# A minibinder on the helical face of a Sanguibacter ANTAR domain-containing protein

The surface covered by the binder is mostly helical, with a nonpolar patch bordered by polar and charged side chains. It belongs to an ANTAR domain-containing protein from Sanguibacter, and the sequence used may be just one domain of it. All structures and effects on binding described here are computed, and none has been measured.

Target sequence: MLAEMTALLVQDREITDVVSRLTQECLRVLPVDAAAILVSEQSTGLQLLTATSHTATQLEIYQAMHESGPCVDTIELGTAVTAVGEDEIVGRWPEVGAAVVAAGFRSVHAIPLAWRGDAIGGLNLFGRGQDPWSEEDLSVAHSLADLATVAIARPGLGETSAIHARIREALEVRVRIEQAKGVLAQTEHLDMDAAYDALVERAATRSLGEVADAVLREAQRRD

Starting binder: MFEELTEEEDELFSLLKEYFYNKGNEELYEEAKKIIREAKKRGQSFKQKRELVEIIIKLFKKER

This is the structural model for those sequences.
């Protein structure tokens, strides 16, 4: 009973919830100020799955729209991509890099998410400082990318089509979460980061998707 | 052929076993061990690998 209930609870946690908490852990254990995960979606290409701030969200959407940037490169190469300093960042990606620098970032590290040899996305890490990472920092980032990959692929799926269906579902949940953040920011007079934190707090024992849906239903009722 | 575990590896894998294998999630247990083994190959310290194990448990255990 207890062991079975514990396993069910672990299996029930949404991909979006797990990867959002993972990107927060990146901020705690690496010398970075923002983190995000992009995933490759079969029909729509590169899509944002989660980001730790509104600024990071905008940068990742901009990167996906331009099909250019550190995450695109890391997925194509299958190896980590690093750029430190304004000249290197803008030199590598004139448009996306200019946006990164304009946002106040001076370092970018992108680590591929690889499942069974196939790149399924990228972990993007931004820093306001321009000190080079140690080999140890890069090693830790690779371990966190491996963990993100496991969270997305979920052991026990078995077929690639099942993974793609789960990614599509997670992206739909992210859309509702973003909408709910906007509603809370407006109704509670919060900035977008505080609105996200409010959603996470409300979802302590529930999924972020369920809480987001409740926020959206309440907003519709008031209108 | 048996692979010998260091005292440190035995501690880390025992934690993963307690939270995942013993709770019926053998596949996640095996994937988590792979992550720790790759971290070892990359030269991460015991402190860093233990931190990684704690993150894994925190992220995948939704129990109060």
């Amino acid at each position: 009973m207890l062991a079975e209930m514990t396993a069910l609870l672990v299996q029930d946690r949404e991909i979006t919830d797990v990867v959002s908490r993972l990107t927060q852990e990146c901020l705690r254990v690496l010398p970075v100020d923002a983190a995000a995960i992009l995933v490759s979606e079969q029909s729509t290409g590169l899509q944002l799955l989660t980001a730790t701030s509104h600024t990071a969200t905008q940068l990742e959407i901009y990167q996906a729209m331009h099909e250019s940037g550190p995450c695109v490169d890391t997925i194509e190469l299958g190896t980590a991509v690093t750029a430190v300093g304004e000249d290197e960042i803008v030199g590598r990606w004139p448009e996306v890099g200019a946006a990164v620098v304009a946002a106040g970032f001076r370092s970018v590290h992108a680590i591929p998410l690889a499942w069974r040899g196939d790149a399924i996305g990228g972990l993007n890490l931004f820093g306001r400082g321009q000190d080079p990472w140690s080999e140890e920092d890069l090693s830790v980032a690779h371990s966190l990318a491996d963990l993100a990959t496991v969270a997305i692929a979920r052991p026990g799926l078995g077929e690639t089509s099942a993974i793609h269906a789960r990614i599509r579902e997670a992206l739909e949940v992210r859309v509702r979460i973003e909408q709910a953040k906007g509603v809370l920011a407006q109704t509670e007079h919060l900035d977008m980061d505080a609105a996200y934190d409010a959603l996470v707090e409300r979802a302590a024992t529930r999924s972020l998707g369920e809480v987001a849906d409740a926020v959206l239903r309440e907003a519709q009722r008031r209108d | 052929m048996f692979e010998e575990l260091t005292e440190e590896e035995d501690e880390l894998f025992s934690l993963l076993k307690e939270y995942f294998y013993n709770k019926g999630n053998e596949e996640l247990y095996e994937e988590a061990k792979k992550i720790i083994r790759e971290a070892k190959k990359r030269g991460q310290s015991f402190k860093q690998k233990r931190e990684l194990v704690e993150i894994i448990i925190k992220l995948f255990k939704k129990e109060r």

The 64-residue binder lays its second and third helices against the target. The nonpolar patch includes target V18, L22, L147, V150 and A151, and nearby lie the target's serines S139 and S143 and its charged E25, R28 and E136. Each step makes two swaps in the binder and is compared with the parent, the best design up to that point.

## The binder's C-terminal end and the nonpolar patch

Step 1 swaps I to A at position 56 and F to P at position 60, and predicted binding is much weaker. In the parent both residues of helix 3 rest on target L147, and F60 also reaches target V18 and A151. The variant has no reliable pose. Alanine probably leaves a gap, while proline removes the aromatic ring and may disturb the end of the helix.

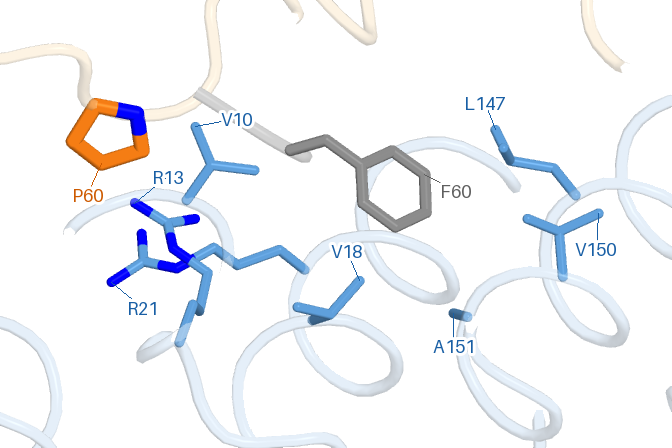
F to P at position 60, overlaid on the parent's pose near target V18, L147 and A151, with the old side chain gray, the new one orange and target residues blue. Throughout, dashed lines are the polar contacts of just the one model drawn; the text goes by what most predictions agree on, which may be fewer bonds.

With E to D at position 31 and F to M at position 60, step 2 sharply decreases predicted affinity. Binder E31 lies against target W115, V150 and P155, which the shorter aspartate may struggle to reach. Methionine keeps position 60 nonpolar but lacks the broad, rigid ring. The variant cannot be placed with confidence, and either swap could be responsible.

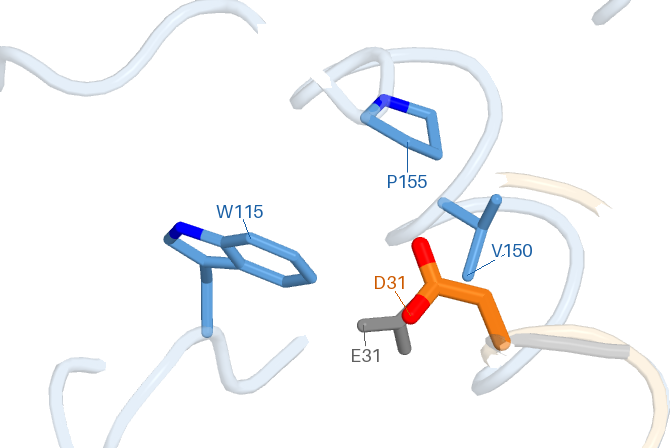
E to D at position 31, overlaid on the parent's pose beside target W115, V150 and P155.

Step 3 makes K to L at position 61 and E to M at position 63, and the modelled interface deteriorates severely. Neither of these tail residues has a lasting contact with the target in the parent, so the contacts do not explain why the variant finds no dependable pose.

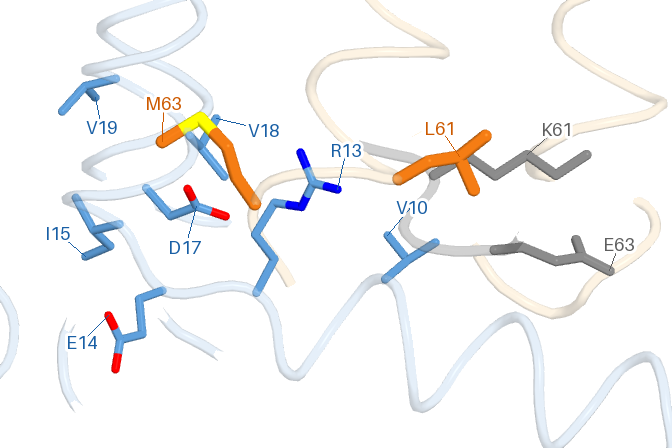
K to L at position 61 and E to M at position 63, overlaid on the parent's pose near target R13, E14 and V18.

In step 4, L to E at position 59 and R to F at position 64 greatly weaken predicted binding. Binder L59 sits against target R21, L22 and L147, whereas R64 has no regular partner. A carboxylate beside those leucines would be costly to strip of water, which may be why no convincing pose emerges.

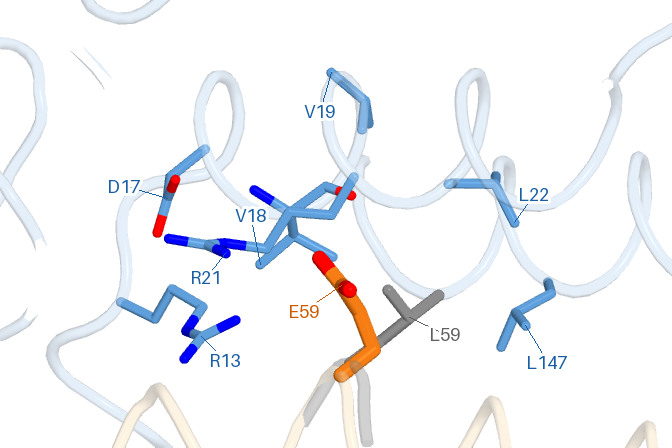
L to E at position 59, overlaid on the parent's pose near target R21, L22 and L147.

## Along helices 2 and 3

Step 5 combines Q to L at position 48 with K to Y at position 58, and predicted affinity falls steeply. In the parent, Q48 hydrogen-bonds to target E136 and K58 forms a salt bridge with target E25. Leucine cannot make the hydrogen bond and tyrosine lacks the positive charge, so both acids plausibly lose a partner. The variant's placement is uncertain.

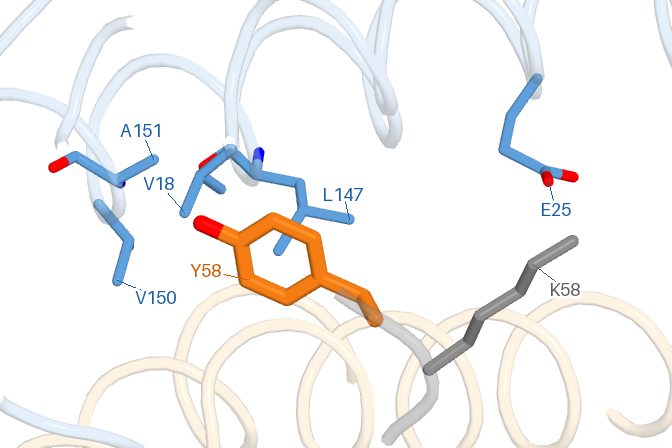
K to Y at position 58, overlaid on the parent's pose near target E25.

K to V at position 23 and E to R at position 27 make up step 6, where the modelled interface deteriorates greatly. Binder K23, in helix 1, has no sustained target contact. E27, in helix 2, leans on target P155 and hydrogen-bonds to the backbone of target G156. Arginine may suit this loop poorly, although there is no trustworthy pose to show it.

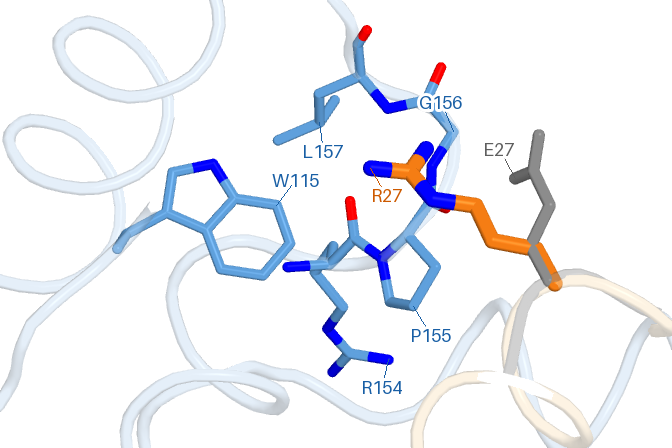
E to R at position 27, overlaid on the parent's pose beside target R154, P155 and G156.

Step 7 swaps I to K at position 55 and K to I at position 61, leaving predicted binding far weaker. Binder I55 rests against target E25, while K61 stays clear of the target. A lysine near that acid might seem attractive, but the variant has no settled pose. The branched nonpolar shape of isoleucine may matter more here than an added charge.

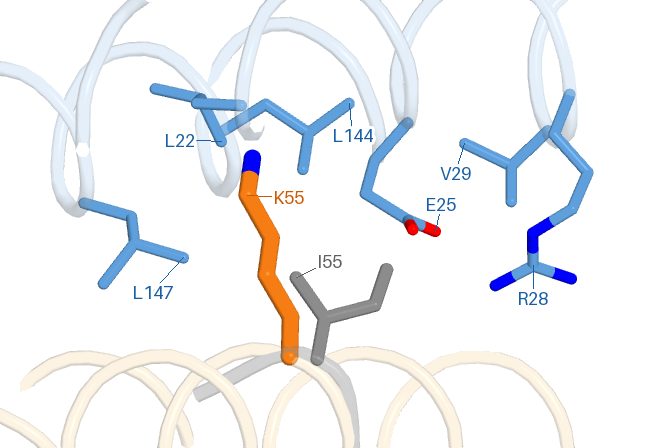
I to K at position 55, overlaid on the parent's pose near target L22, E25 and V29.

For A to L at position 39 with L to A at position 52, step 8 gives a large decrease in predicted affinity. Binder A39 only grazes target S143, and L52 fits against it. Moving bulk from helix 3 to helix 2 could crowd one side of the serine and uncover the other. No credible pose is found.

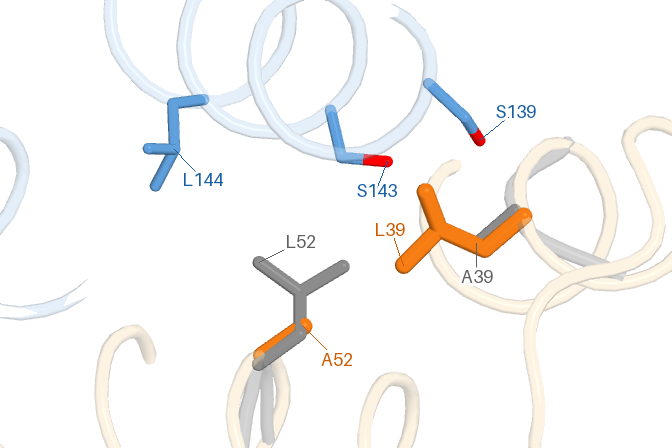
A to L at position 39 and L to A at position 52, overlaid on the parent's pose around target S143.

Step 9 again makes E to R at position 27, now with Q to E at position 48, and the modelled interface deteriorates badly. The variant lacks a clear pose. Besides changing the contact with target P155, it replaces the amide bonded to target E136 with an acid that would probably repel it.

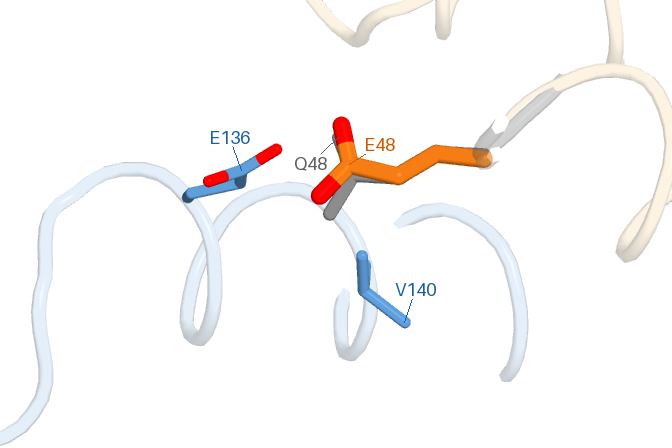
Q to E at position 48, overlaid on the parent's pose near target E136 and V140.

Predicted binding is much weaker in step 10, which swaps K to E at position 23 and E to W at position 51. K23 is not a regular contact, but binder E51 forms a salt bridge with target R28. Tryptophan gives up that pairing and adds a large ring that may not fit. The variant's position on the target is unresolved.

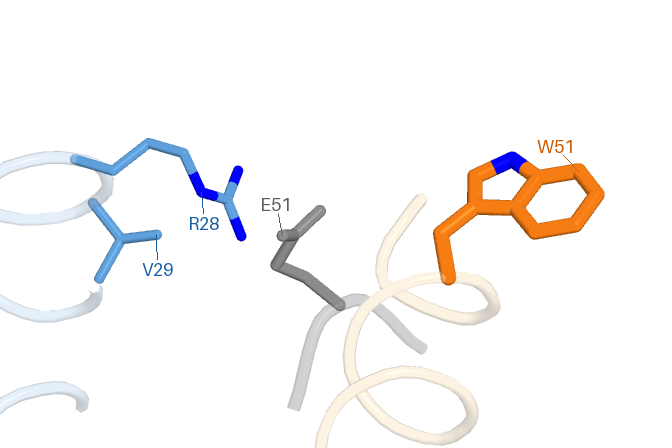
E to W at position 51, overlaid on the parent's pose beside target R28 and V29.

Step 11 pairs L to Q at position 59 with K to E at position 62, and predicted affinity drops sharply, leaving no reliable pose. Binder K62 merely brushes target L9 and V10. Glutamine, like the earlier glutamate, puts a polar group where L59 meets target L22 and L147. The results together suggest a need for nonpolar packing, though neither isolates position 59.

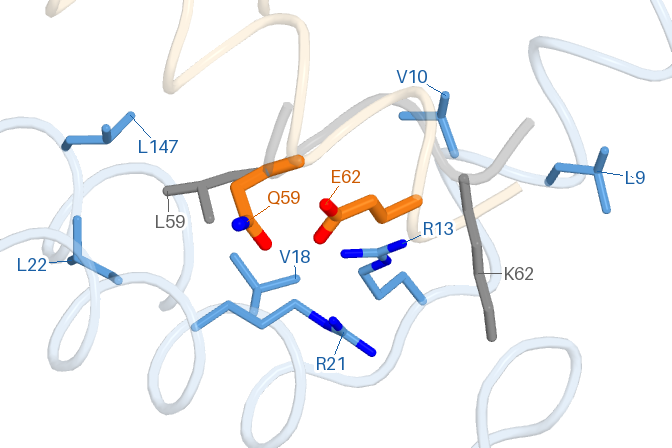
L to Q at position 59 and K to E at position 62, overlaid on the parent's pose near target L9, V10, R21 and L22.

## The serines and the neighbouring acids

Step 12 swaps Q to I at position 44 and F to M at position 60, and the modelled interface deteriorates markedly. Binder Q44, in the loop between helices 2 and 3, hydrogen-bonds to target S139 and S143, which an isoleucine side chain cannot do. The ring that covers target L147 is also gone, so the lack of a dependable pose has more than one possible cause.

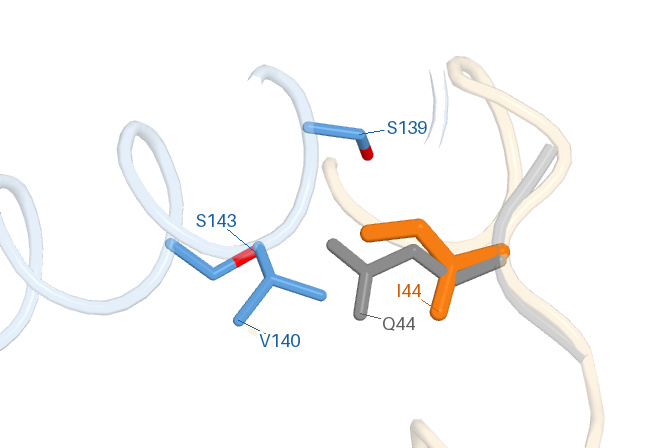
Q to I at position 44, overlaid on the parent's pose beside target S139, V140 and S143.

With L to I at position 52 and E to P at position 63, step 13 increases predicted affinity. Binder I52 keeps the contact with target S143 and adds target L144, perhaps because its different branching fits better. Position 63 still makes no lasting contact, though an indirect effect of proline is possible.

Elsewhere in the binder, I35 gains contact with target S143, and R42 exchanges its salt bridge with target D146 for hydrogen bonds to target S139. Q44 loses its bond to the S139 backbone, and L59 leaves target L147. The variant becomes the parent, with both swaps kept.

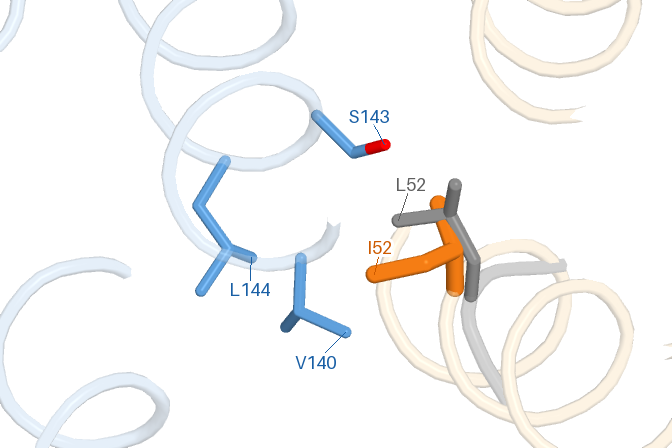
L to I at position 52, with target V140, S143 and L144.

Step 14 makes E to S at position 27 and R to K at position 42, and predicted binding becomes far weaker. In this parent E27 only skims target L157, while R42 hydrogen-bonds to target S139 and S143 and lies against target H142. Lysine keeps the charge but lacks the flat guanidinium group that can bridge several acceptors. That may explain the absence of a convincing pose.

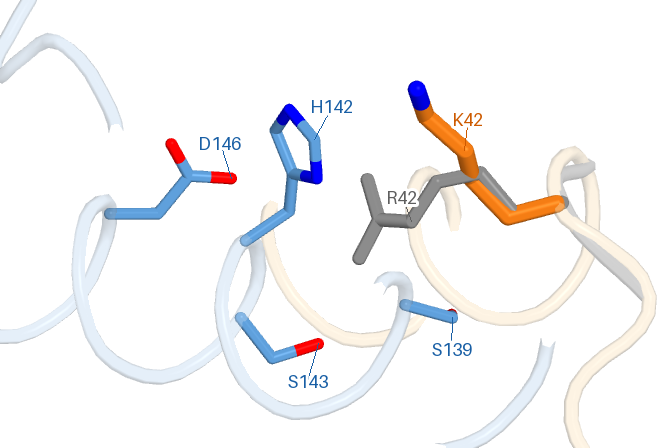
R to K at position 42, overlaid on the parent's pose near target S139, H142 and S143.

The modelled interface improves in step 15, with L to M at position 28 and Q to R at position 48. Binder M28 settles against target V150, which leucine scarcely reached. R48 retains glutamine's packing against target E136 and V140, and adds a salt bridge with target D137 and a hydrogen bond to the backbone of target V29. A long cation plausibly suits this acidic corner better than the leucine or glutamate tried earlier, although M28 may share the credit.

The gain comes despite binder E31 losing target W115, E51 losing its salt bridge with target R28, and L59 losing target V18. Both swaps pass into the new parent.

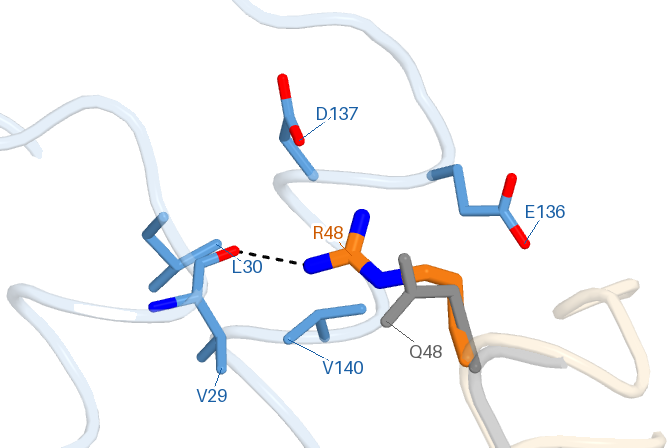
Q to R at position 48, with target V29, E136, D137 and V140.

## The loops flanking helix 2

Step 16 swaps N to D at position 25 and E to R at position 38, and predicted affinity is essentially unchanged. Neither binder residue had a steady partner, and now D25 forms a salt bridge with target R154 and R38 with target D146. Binder M28 also meets target R154, E31 regains target W115, and Q44 bonds to the target S139 backbone again. Exposed ion pairs may gain little over their interactions with water. The parent is retained.

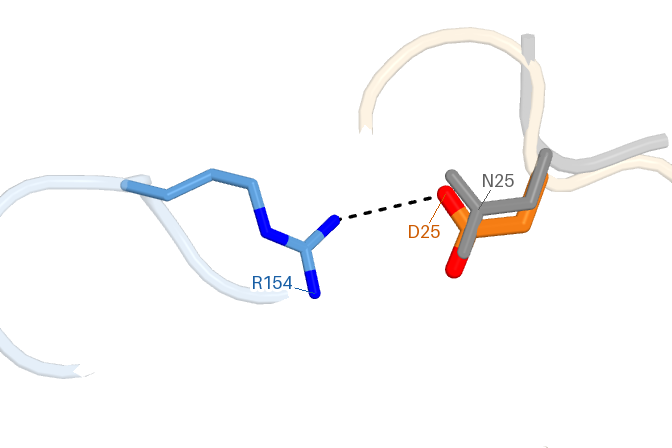
N to D at position 25, with target R154.

In step 17, N to D at position 25 with Q to I at position 44 makes predicted binding much weaker. The pose shifts, and D25 finds no steady partner. Binder I44 touches target V10 instead of S139, V140 and S143, and R42 loses its hydrogen bonds to the serines. Since D25 was tolerated in the previous pairing, losing the glutamine is the likelier cause.

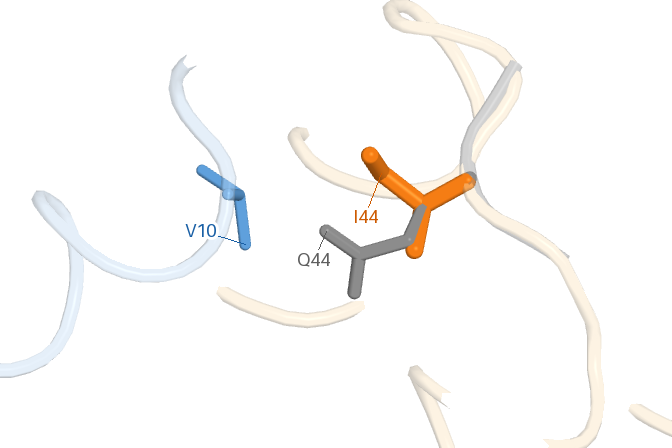
Q to I at position 44 near target V10, with the parent overlaid on the variant's pose.

## The interface as a whole

The best design comes from step 15, and its predicted binding is far stronger than that of the start, with a confidently modelled interface. It carries L to M at position 28, Q to R at position 48, L to I at position 52 and E to P at position 63.

Final binder: MFEELTEEEDELFSLLKEYFYNKGNEEMYEEAKKIIREAKKRGQSFKRKREIVEIIIKLFKKPR

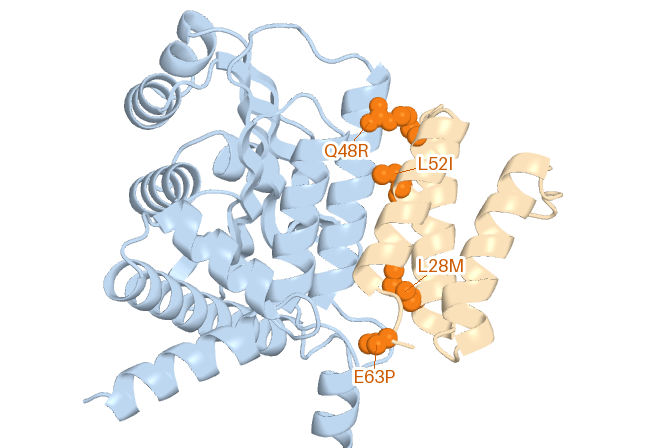
The final complex, with the target pale blue, the binder pale orange and side chains that differ from the start shown as orange spheres.

Because the swaps came in pairs, preferences at single positions remain inferences. The predictions favor nonpolar side chains across the target's hydrophobic patch: binder F60 on V18, L147 and A151, I56 and I35 on L147, L59 on L22, and M28 on V150. Isoleucine suits binder position 52, against target S143 and L144, and position 55, against target E25 and V29.

At the polar border they favor binder R42 and Q44 bonding to target S139 and S143, R48 pairing with target D137, and K58 pairing with target E25. Glutamates at binder positions 27 and 31 lie against target P155 and are best retained.

The predictions argue against shrinking the nonpolar contacts or making them polar, replacing the ring at position 60, putting a nonpolar residue at 44 or 48, placing an acid at 48, and treating lysine as equivalent to arginine at 42. Extra salt bridges at the rim bring no clear predicted gain, and even positions without target contacts cannot be assumed free to change.